The target is a flavodoxin-like domain-containing protein from Alteromonadaceae.

Target sequence: MSTRYSIIVGSMLGAAEYVADALAEVIREHNGQAEIHLEPALDDIPKDSVWVVCTSTHGAGDLPDNIQPFATSLENTDLSDISAYIVGLGDSSYDTFCFGAETMEGLLRKGGATLLEKPLHIDVLHHPIPEDEAVNWFRSRIRS

Starting minibinder: RRILEAFRVSFPELVELLEEAERRSSVPGLSFSRSASSAAILWEEGGVTYLAHFRSKDGRLDAVFMSRAPGEPLREVDSDEIAERIVRIVEALR

Structure prediction before any mutation:
């Protein structure tokens, strides 16, 4: 039976899309199904899929505009059946490093979701090809 | 416009040019990273850190450009803002 994944992207920068595309390729290599959500809406995302949140952080630590409605929808939603991975992109020279990913982690945990792994935080200046770091991390955790 | 048209190179040719630029350049902080389908070059100019991130998929080459000025967060920049700087680095090998 093929595992379904929903990759939920928060980005105003194209780097998070590159990460999402690369993760989708890994999923398909392991006979999974991947769907990427660039304008994520809770009603559109299958609850019987594994969620993969991939988000950057805006300046003051805010979520990118495209994922904010999704985050708002989670605030009072029962997520106890959801299993998820989280990948955050940011700049570690700032106090707000990966705050977007931390916000999503808090919302998922508050809703009762199970995080399958400790969230990955990638500094894009130390890892200027962040999709490779995400793939290396994810490939060792994904199950066939 | 698209910086890829300005370069008029394939992904393997881009990688060779960037590797040579890293070897030959005296540009502060210049470094090159690559994988099978992605490449990135970092450098400093006038105290600003620049990042050019290239990805090849399905025979198409795409790019994202970023800068970080002192005291400011990393931000995406238009190809027009960064194009002359990237061209100088690449064209120095021609």

Every structure and every effect on binding described here is a computational prediction, not a measurement.

The first round mutates the binder with Phe32→Ala and Ser35→Arg. Phe32 has no steady target contact, and Ser35 grazes the target's Ile129 and Asp132. True or false: the variant and the starting design, our first reference, bind about equally? False; predicted binding is far worse. Arg35 gains a salt bridge to the target's Asp132, so the contacts don't explain the drop. Losing Phe32 may unsettle the binder's fold.

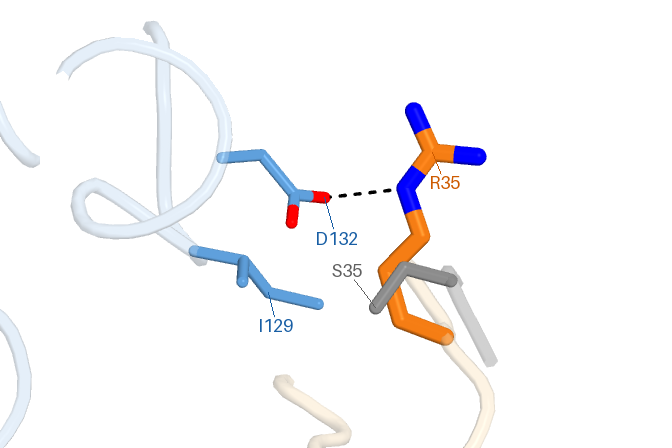
Ser35→Arg beside the target's Ile129 and Asp132, with the old side chain gray, the new one orange and target residues blue. Each close-up shows one of several predicted models, with close polar atoms joined by dashes; the discussion ignores those that don't recur across predictions.

Now imagine Ser38→Ala, His53→Gln and Asp62→Glu, all on the binder's strands. Ser38 and His53 both hydrogen-bond to the target's Glu131, with Ser38 packing on its Ile129 and His53 on its Tyr18 and Pro130. Asp62 packs against and hydrogen-bonds to that tyrosine. How would affinity compare? It is predicted to be higher, and this becomes the reference. Ala38 and Glu62 keep their packing partners, Glu62 retains the hydrogen bond, and Gln53 bonds to the backbone of the target's Pro128. Several contacts disappear, so fit may matter more than their number.

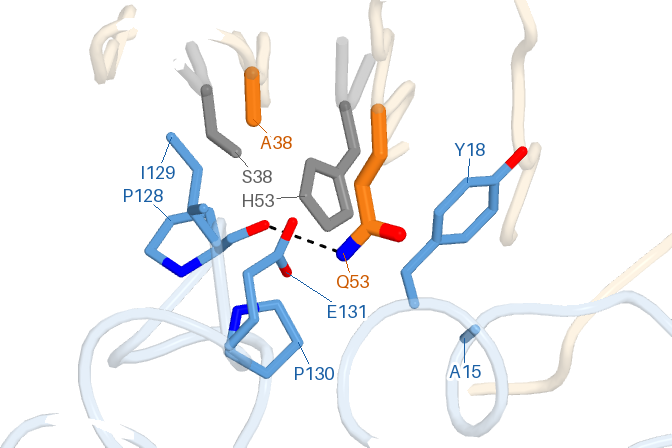
His53→Gln and Ser38→Ala with the target's Tyr18 and Pro128 through Glu131.

Are Ala38→Glu and Lys57→Arg tolerated, given that Ala38 rests on the target's Ile129 and Lys57 pairs with its Asp21? No, predicted affinity falls. Arg57 keeps the salt bridge, but Glu38 brings negative charge close to the target's Glu131 and Asp132, making repulsion the likely cause.

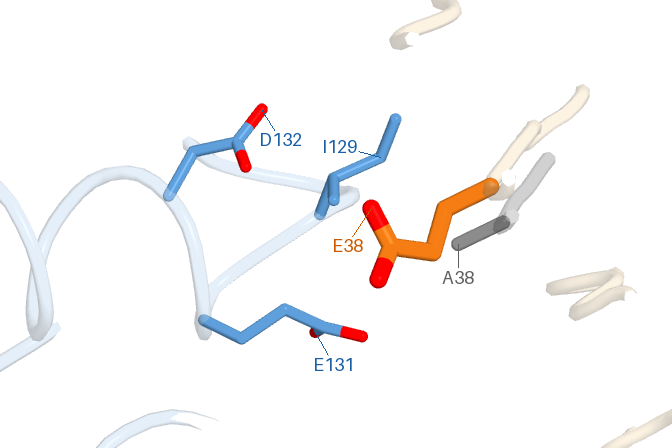
Ala38→Glu near the target's Ile129, Glu131 and Asp132.

Next come Ala38→Leu, Ala39→Leu and Leu42→Ile. Ala38 packs on the target's Ile129, Ala39 brushes it, and Leu42 brushes the target's Leu125. Is it true that binding stays about equal? No, it is predicted to be far worse, with no reliable bound pose. Two leucines may crowd a strand where alanines fit.

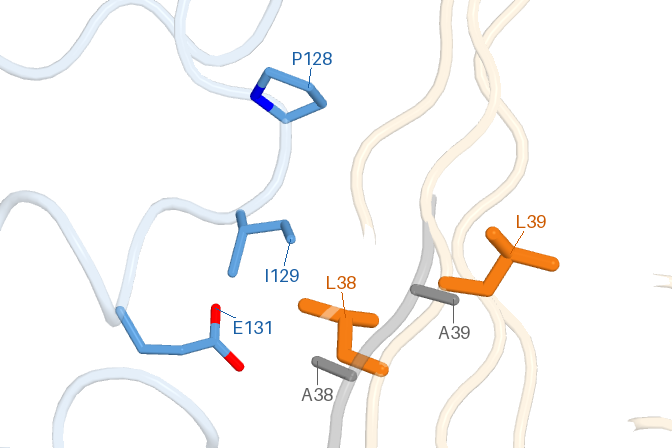
Ala38→Leu and Ala39→Leu by the target's Pro128, Ile129 and Glu131.

Suppose we make Leu51→Glu and Arg55→Lys. Leu51 packs on the target's Val124, while Arg55 lies against its Tyr18 and pairs with its Glu131. Where does affinity land? Far lower in the prediction, which cannot place the binder confidently. Glutamate suits a hydrophobic contact poorly, and lysine lacks arginine's flat, ring-packing tip; either could be responsible.

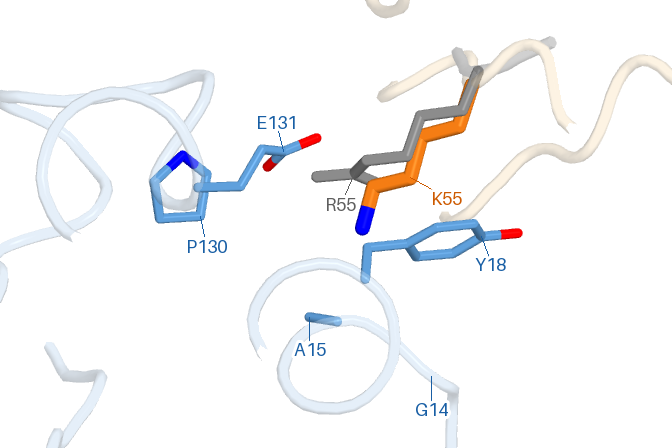
Arg55→Lys, laid onto the reference pose, with the target's Tyr18, Pro130 and Glu131.

Can the binder take Val64→Arg and Leu74→Val? Val64 sits on the target's Ala15 and Tyr18, and Leu74 reaches from a loop to its Asp91, Val124 and Leu125. It cannot: predicted affinity drops sharply. Arg64 makes only glancing contact and Val74 no longer reaches the target's Val124, suggesting poorer hydrophobic fit at both sites.

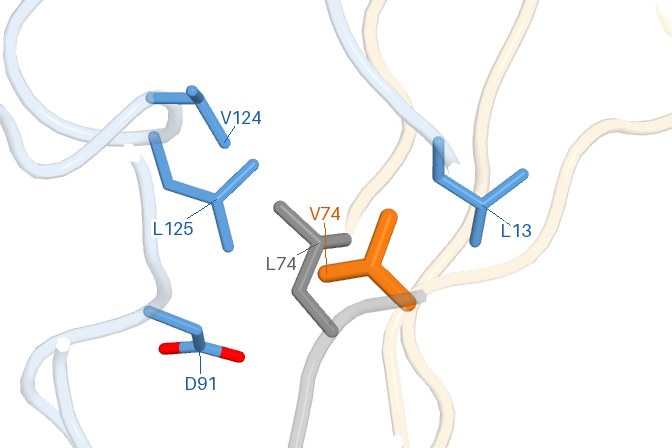
Leu74→Val against the target's Asp91, Val124 and Leu125.

Lys57→Asn and Glu62→His replace the binder's salt bridge partner for the target's Asp21 and a hydrogen-bond partner for its Tyr18. True or false: binding holds level? False; the variant is predicted to bind far worse. Both new residues merely skim the tyrosine, and losing the two polar links probably accounts for it.

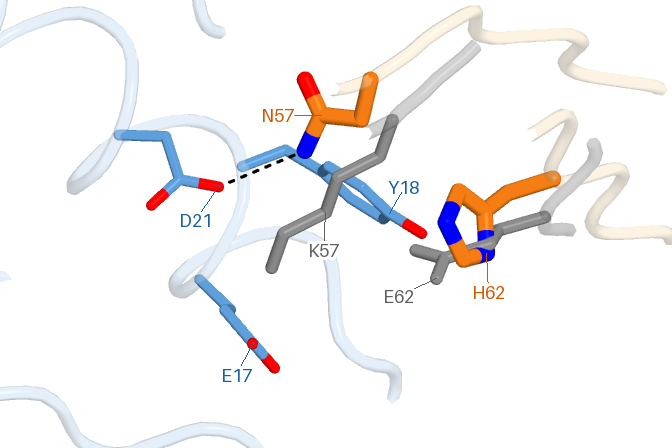
Lys57→Asn and Glu62→His facing the target's Glu17, Tyr18 and Asp21.

Picture Leu51→Ile, Glu72→Gln and Glu76→Phe. Leu51 touches the target's Val124, Glu72 makes a backbone hydrogen bond with its Tyr94, and Glu76 hydrogen-bonds to its Ser11 and Leu13 backbone. How does affinity compare? It is computed to be lower. Gln72 keeps its bond and Ile51 shifts to the target's Leu125. Phe76 packs on the target's Leu13 and Gly14 but cannot replace the hydrogen bonds, a plausible cost.

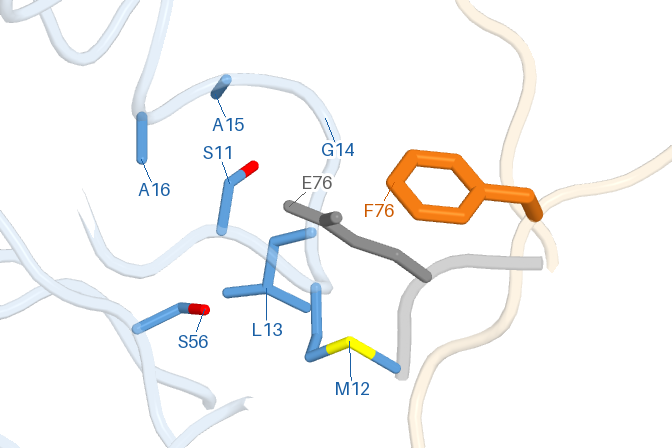
Glu76→Phe beside the target's Ser11 through Ala16.

Are Arg34→Tyr, Glu62→Tyr and Val77→His tolerated? Glu62 bonds to the target's Tyr18, whereas Arg34 and Val77 only brush its Ile129 and Leu13, respectively. No, the prediction is a loss of affinity. Tyr34 stays marginal, His77 has no steady contact, and Tyr62 hardly meets the target's tyrosine. The missing hydrogen bond is again a suspect.

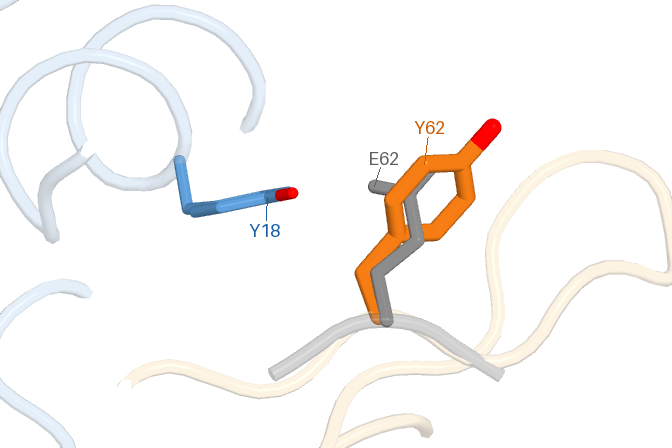
Glu62→Tyr next to the target's Tyr18.

Take Leu42→Ser and Arg68→Ile. Leu42 grazes the target's Leu125, and Arg68 pairs with its Asp91, hydrogen-bonds to its Ser93 and packs on its Tyr94. Is a claim of equal binding true? No, predicted binding is weaker. Ser42 has no steady contact, Ile68 moves onto the target's Leu125, and the binder's Glu72 loses its backbone bond. A shifted loop or a less well supported strand could explain it.

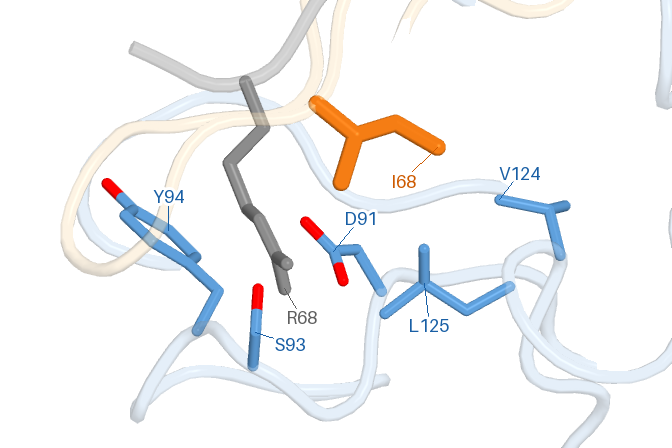
Arg68→Ile among the target's Asp91, Ser93, Tyr94 and Leu125.

What would Leu42→Phe, Arg55→Asn and Leu74→Asn do to affinity? Leu42 is peripheral, Arg55 engages the target's Tyr18 and Glu131, and Leu74 packs on its Asp91, Val124 and Leu125. Predicted affinity is far lower, and no convincing pose emerges. Asparagine is probably too short for Arg55's job and too polar for Leu74's.

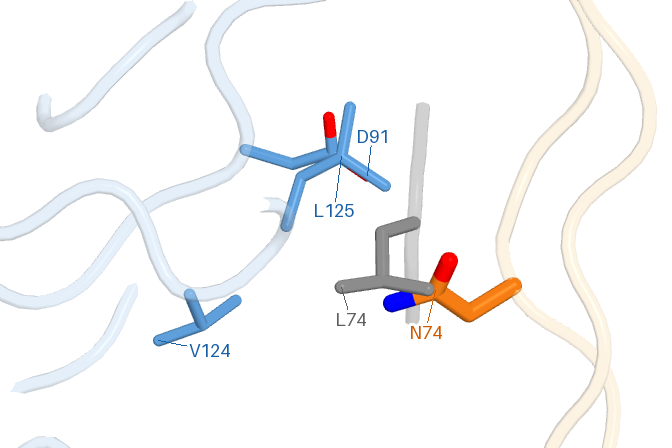
Leu74→Asn with the target's Asp91, Val124 and Leu125.

Glu62→Ala and Val64→Ala trim two binder residues that pack on the target's Tyr18. Does affinity survive intact? No, it is predicted to decline. Ala62 only grazes the ring and Ala64 only grazes the target's Leu13, so methyl groups seem too small to hold the tyrosine.

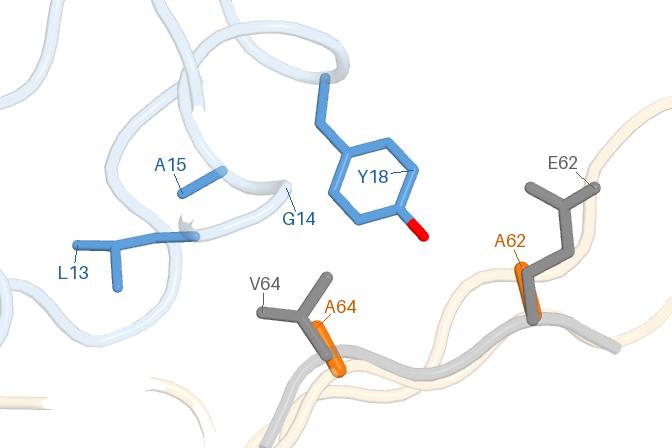
Val64→Ala and Glu62→Ala near the target's Leu13, Ala15 and Tyr18.

Gln53→His and Glu62→Asp restore two starting residues, replacing those that bond to the target's Pro128 backbone and Tyr18. True or false: the two designs bind alike? False; the variant is predicted to bind worse. His53 bonds to the target's Glu131 again, the binder's Arg55 switches from that residue to the target's Asp21, and Asp62 packs without a hydrogen bond. Since Ala38 is unchanged, the Gln53 and Glu62 pair appears to matter in its own right.

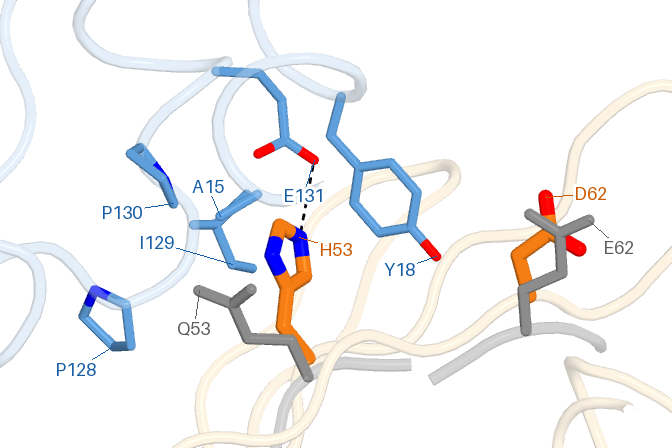
Gln53→His and Glu62→Asp with the target's Tyr18, Pro128, Ile129 and Glu131.

Imagine Arg55→Ile and Val64→Ile. Both original residues pack on the target's Tyr18, and Arg55 also pairs with its Glu131. How would affinity fare? It is expected to be far lower. Both isoleucines keep the packing, which points to the lost salt bridge, though extra bulk at binder position 64 may contribute.

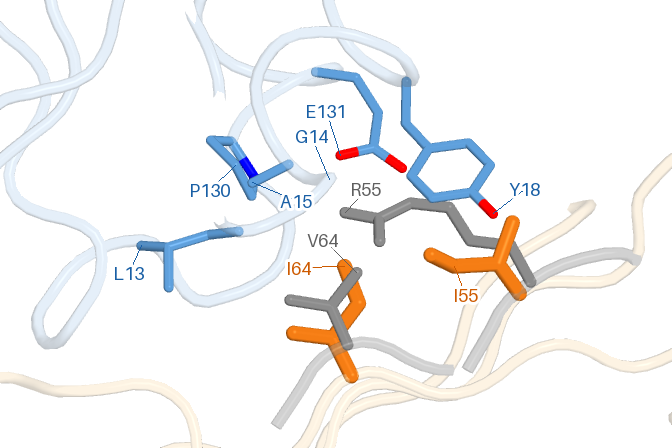
Val64→Ile and Arg55→Ile around the target's Ala15, Tyr18 and Glu131.

Does the binder tolerate Arg55→Phe, Arg68→Glu and Leu74→Val? Arg55 holds the target's Tyr18 and Glu131, Arg68 its Asp91, Ser93 and Tyr94, and Leu74 its Asp91, Val124 and Leu125. No, predicted affinity plunges, leaving no dependable pose. Blame cannot be divided, but changes to Arg55 and Leu74 have each accompanied large losses before.

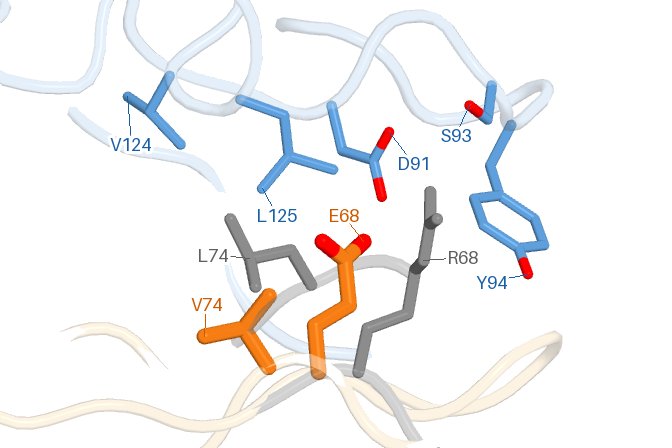
Arg68→Glu and Leu74→Val, laid onto the reference pose, by the target's Asp91, Tyr94 and Leu125.

Consider Arg68→Asp and Arg75→Gln. Arg68 has its salt bridge to the target's Asp91 and contacts with its Ser93 and Tyr94, while Arg75 touches nothing steadily. True or false: binding is about the same? False; the variant is predicted to bind better and becomes the reference. Asp68 just brushes the target's Tyr94, Gln75 brushes its His58 and Gly59, and the binder's Pro73 now packs on the target's Asp91. The loop may settle better, but the contacts don't clearly explain the gain.

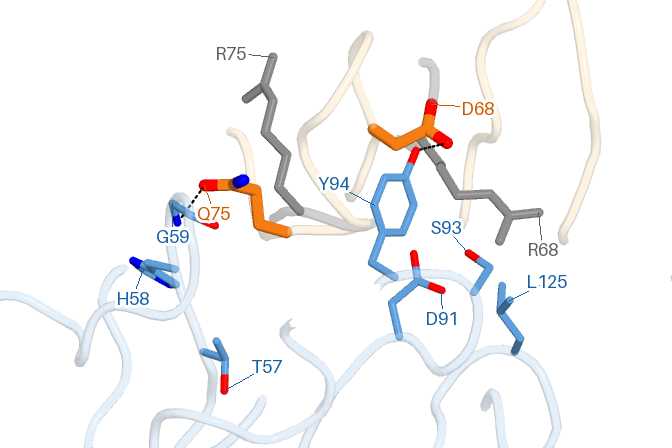
Arg68→Asp and Arg75→Gln near the target's His58, Gly59, Asp91 and Tyr94.

How would affinity respond to Ser35→Arg and Ala69→Pro, where Ser35 skims the target's Ile129 and Asp132 and Ala69 its Tyr94? It is predicted to fall. Arg35 again forms a salt bridge with the target's Asp132, and Pro69 has no steady contact. Proline may strain the loop, though neither variant carrying Arg35 has come out ahead.

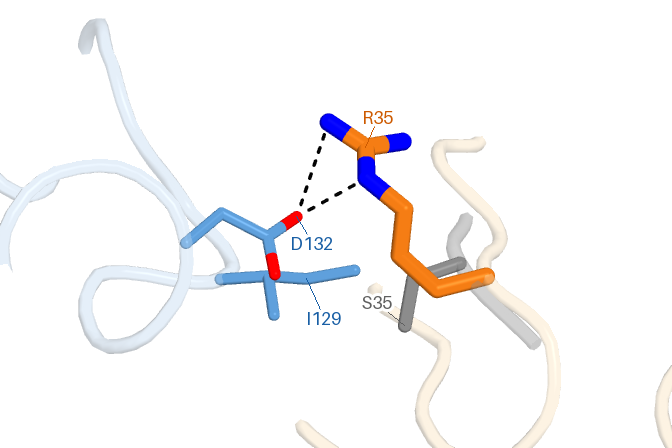
Ser35→Arg alongside the target's Ile129 and Asp132.

The best design overall carries Ser38→Ala, His53→Gln, Asp62→Glu, Arg68→Asp and Arg75→Gln. It has a confidently modelled interface and is predicted to bind far better than the start.

Final sequence: RRILEAFRVSFPELVELLEEAERRSSVPGLSFSRSASAAAILWEEGGVTYLAQFRSKDGRLEAVFMSDAPGEPLQEVDSDEIAERIVRIVEALR

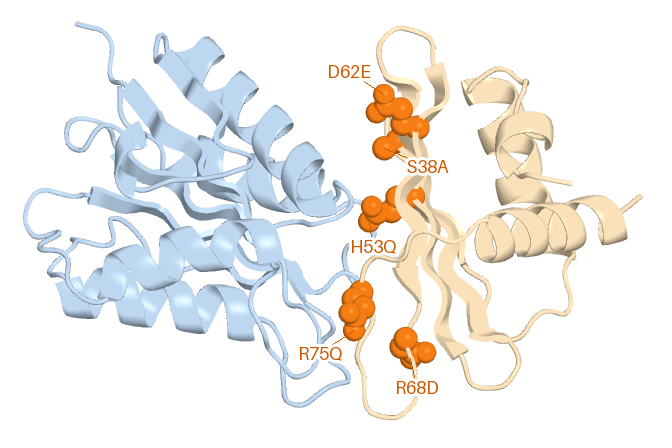
The final complex, with the target pale blue, the binder pale orange and side chains that differ from the start as orange spheres.

So what does this target want? The predictions favor surrounding its Tyr18 with a compact hydrophobic Val64, a hydrogen-bonding Glu62 and the long, charged Arg55. That arginine also pairs with the target's Glu131, and the binder's Lys57 with its Asp21. Along the target's Val124 to Ile129, they favor small Ala38 and Ala40, hydrophobic Leu51, and Gln53 bonding to the backbone.

In the binder's loop, they favor Pro73 and Leu74 packing around the target's Asp91, Tyr94 and Leu125, a backbone bond from Glu72, and Glu76 hydrogen-bonding to the target's Ser11 and nearby backbone. Asp68 and Gln75 do better together than the original arginines.

They argue against bulk or negative charge at binder position 38, shorter or polar residues at 74, and replacing Arg55, although every mutation was tested alongside others. Salt bridges alone are a poor guide: designs that add one to the target's Asp132 lose predicted affinity, while the best design gives up the one to its Asp91.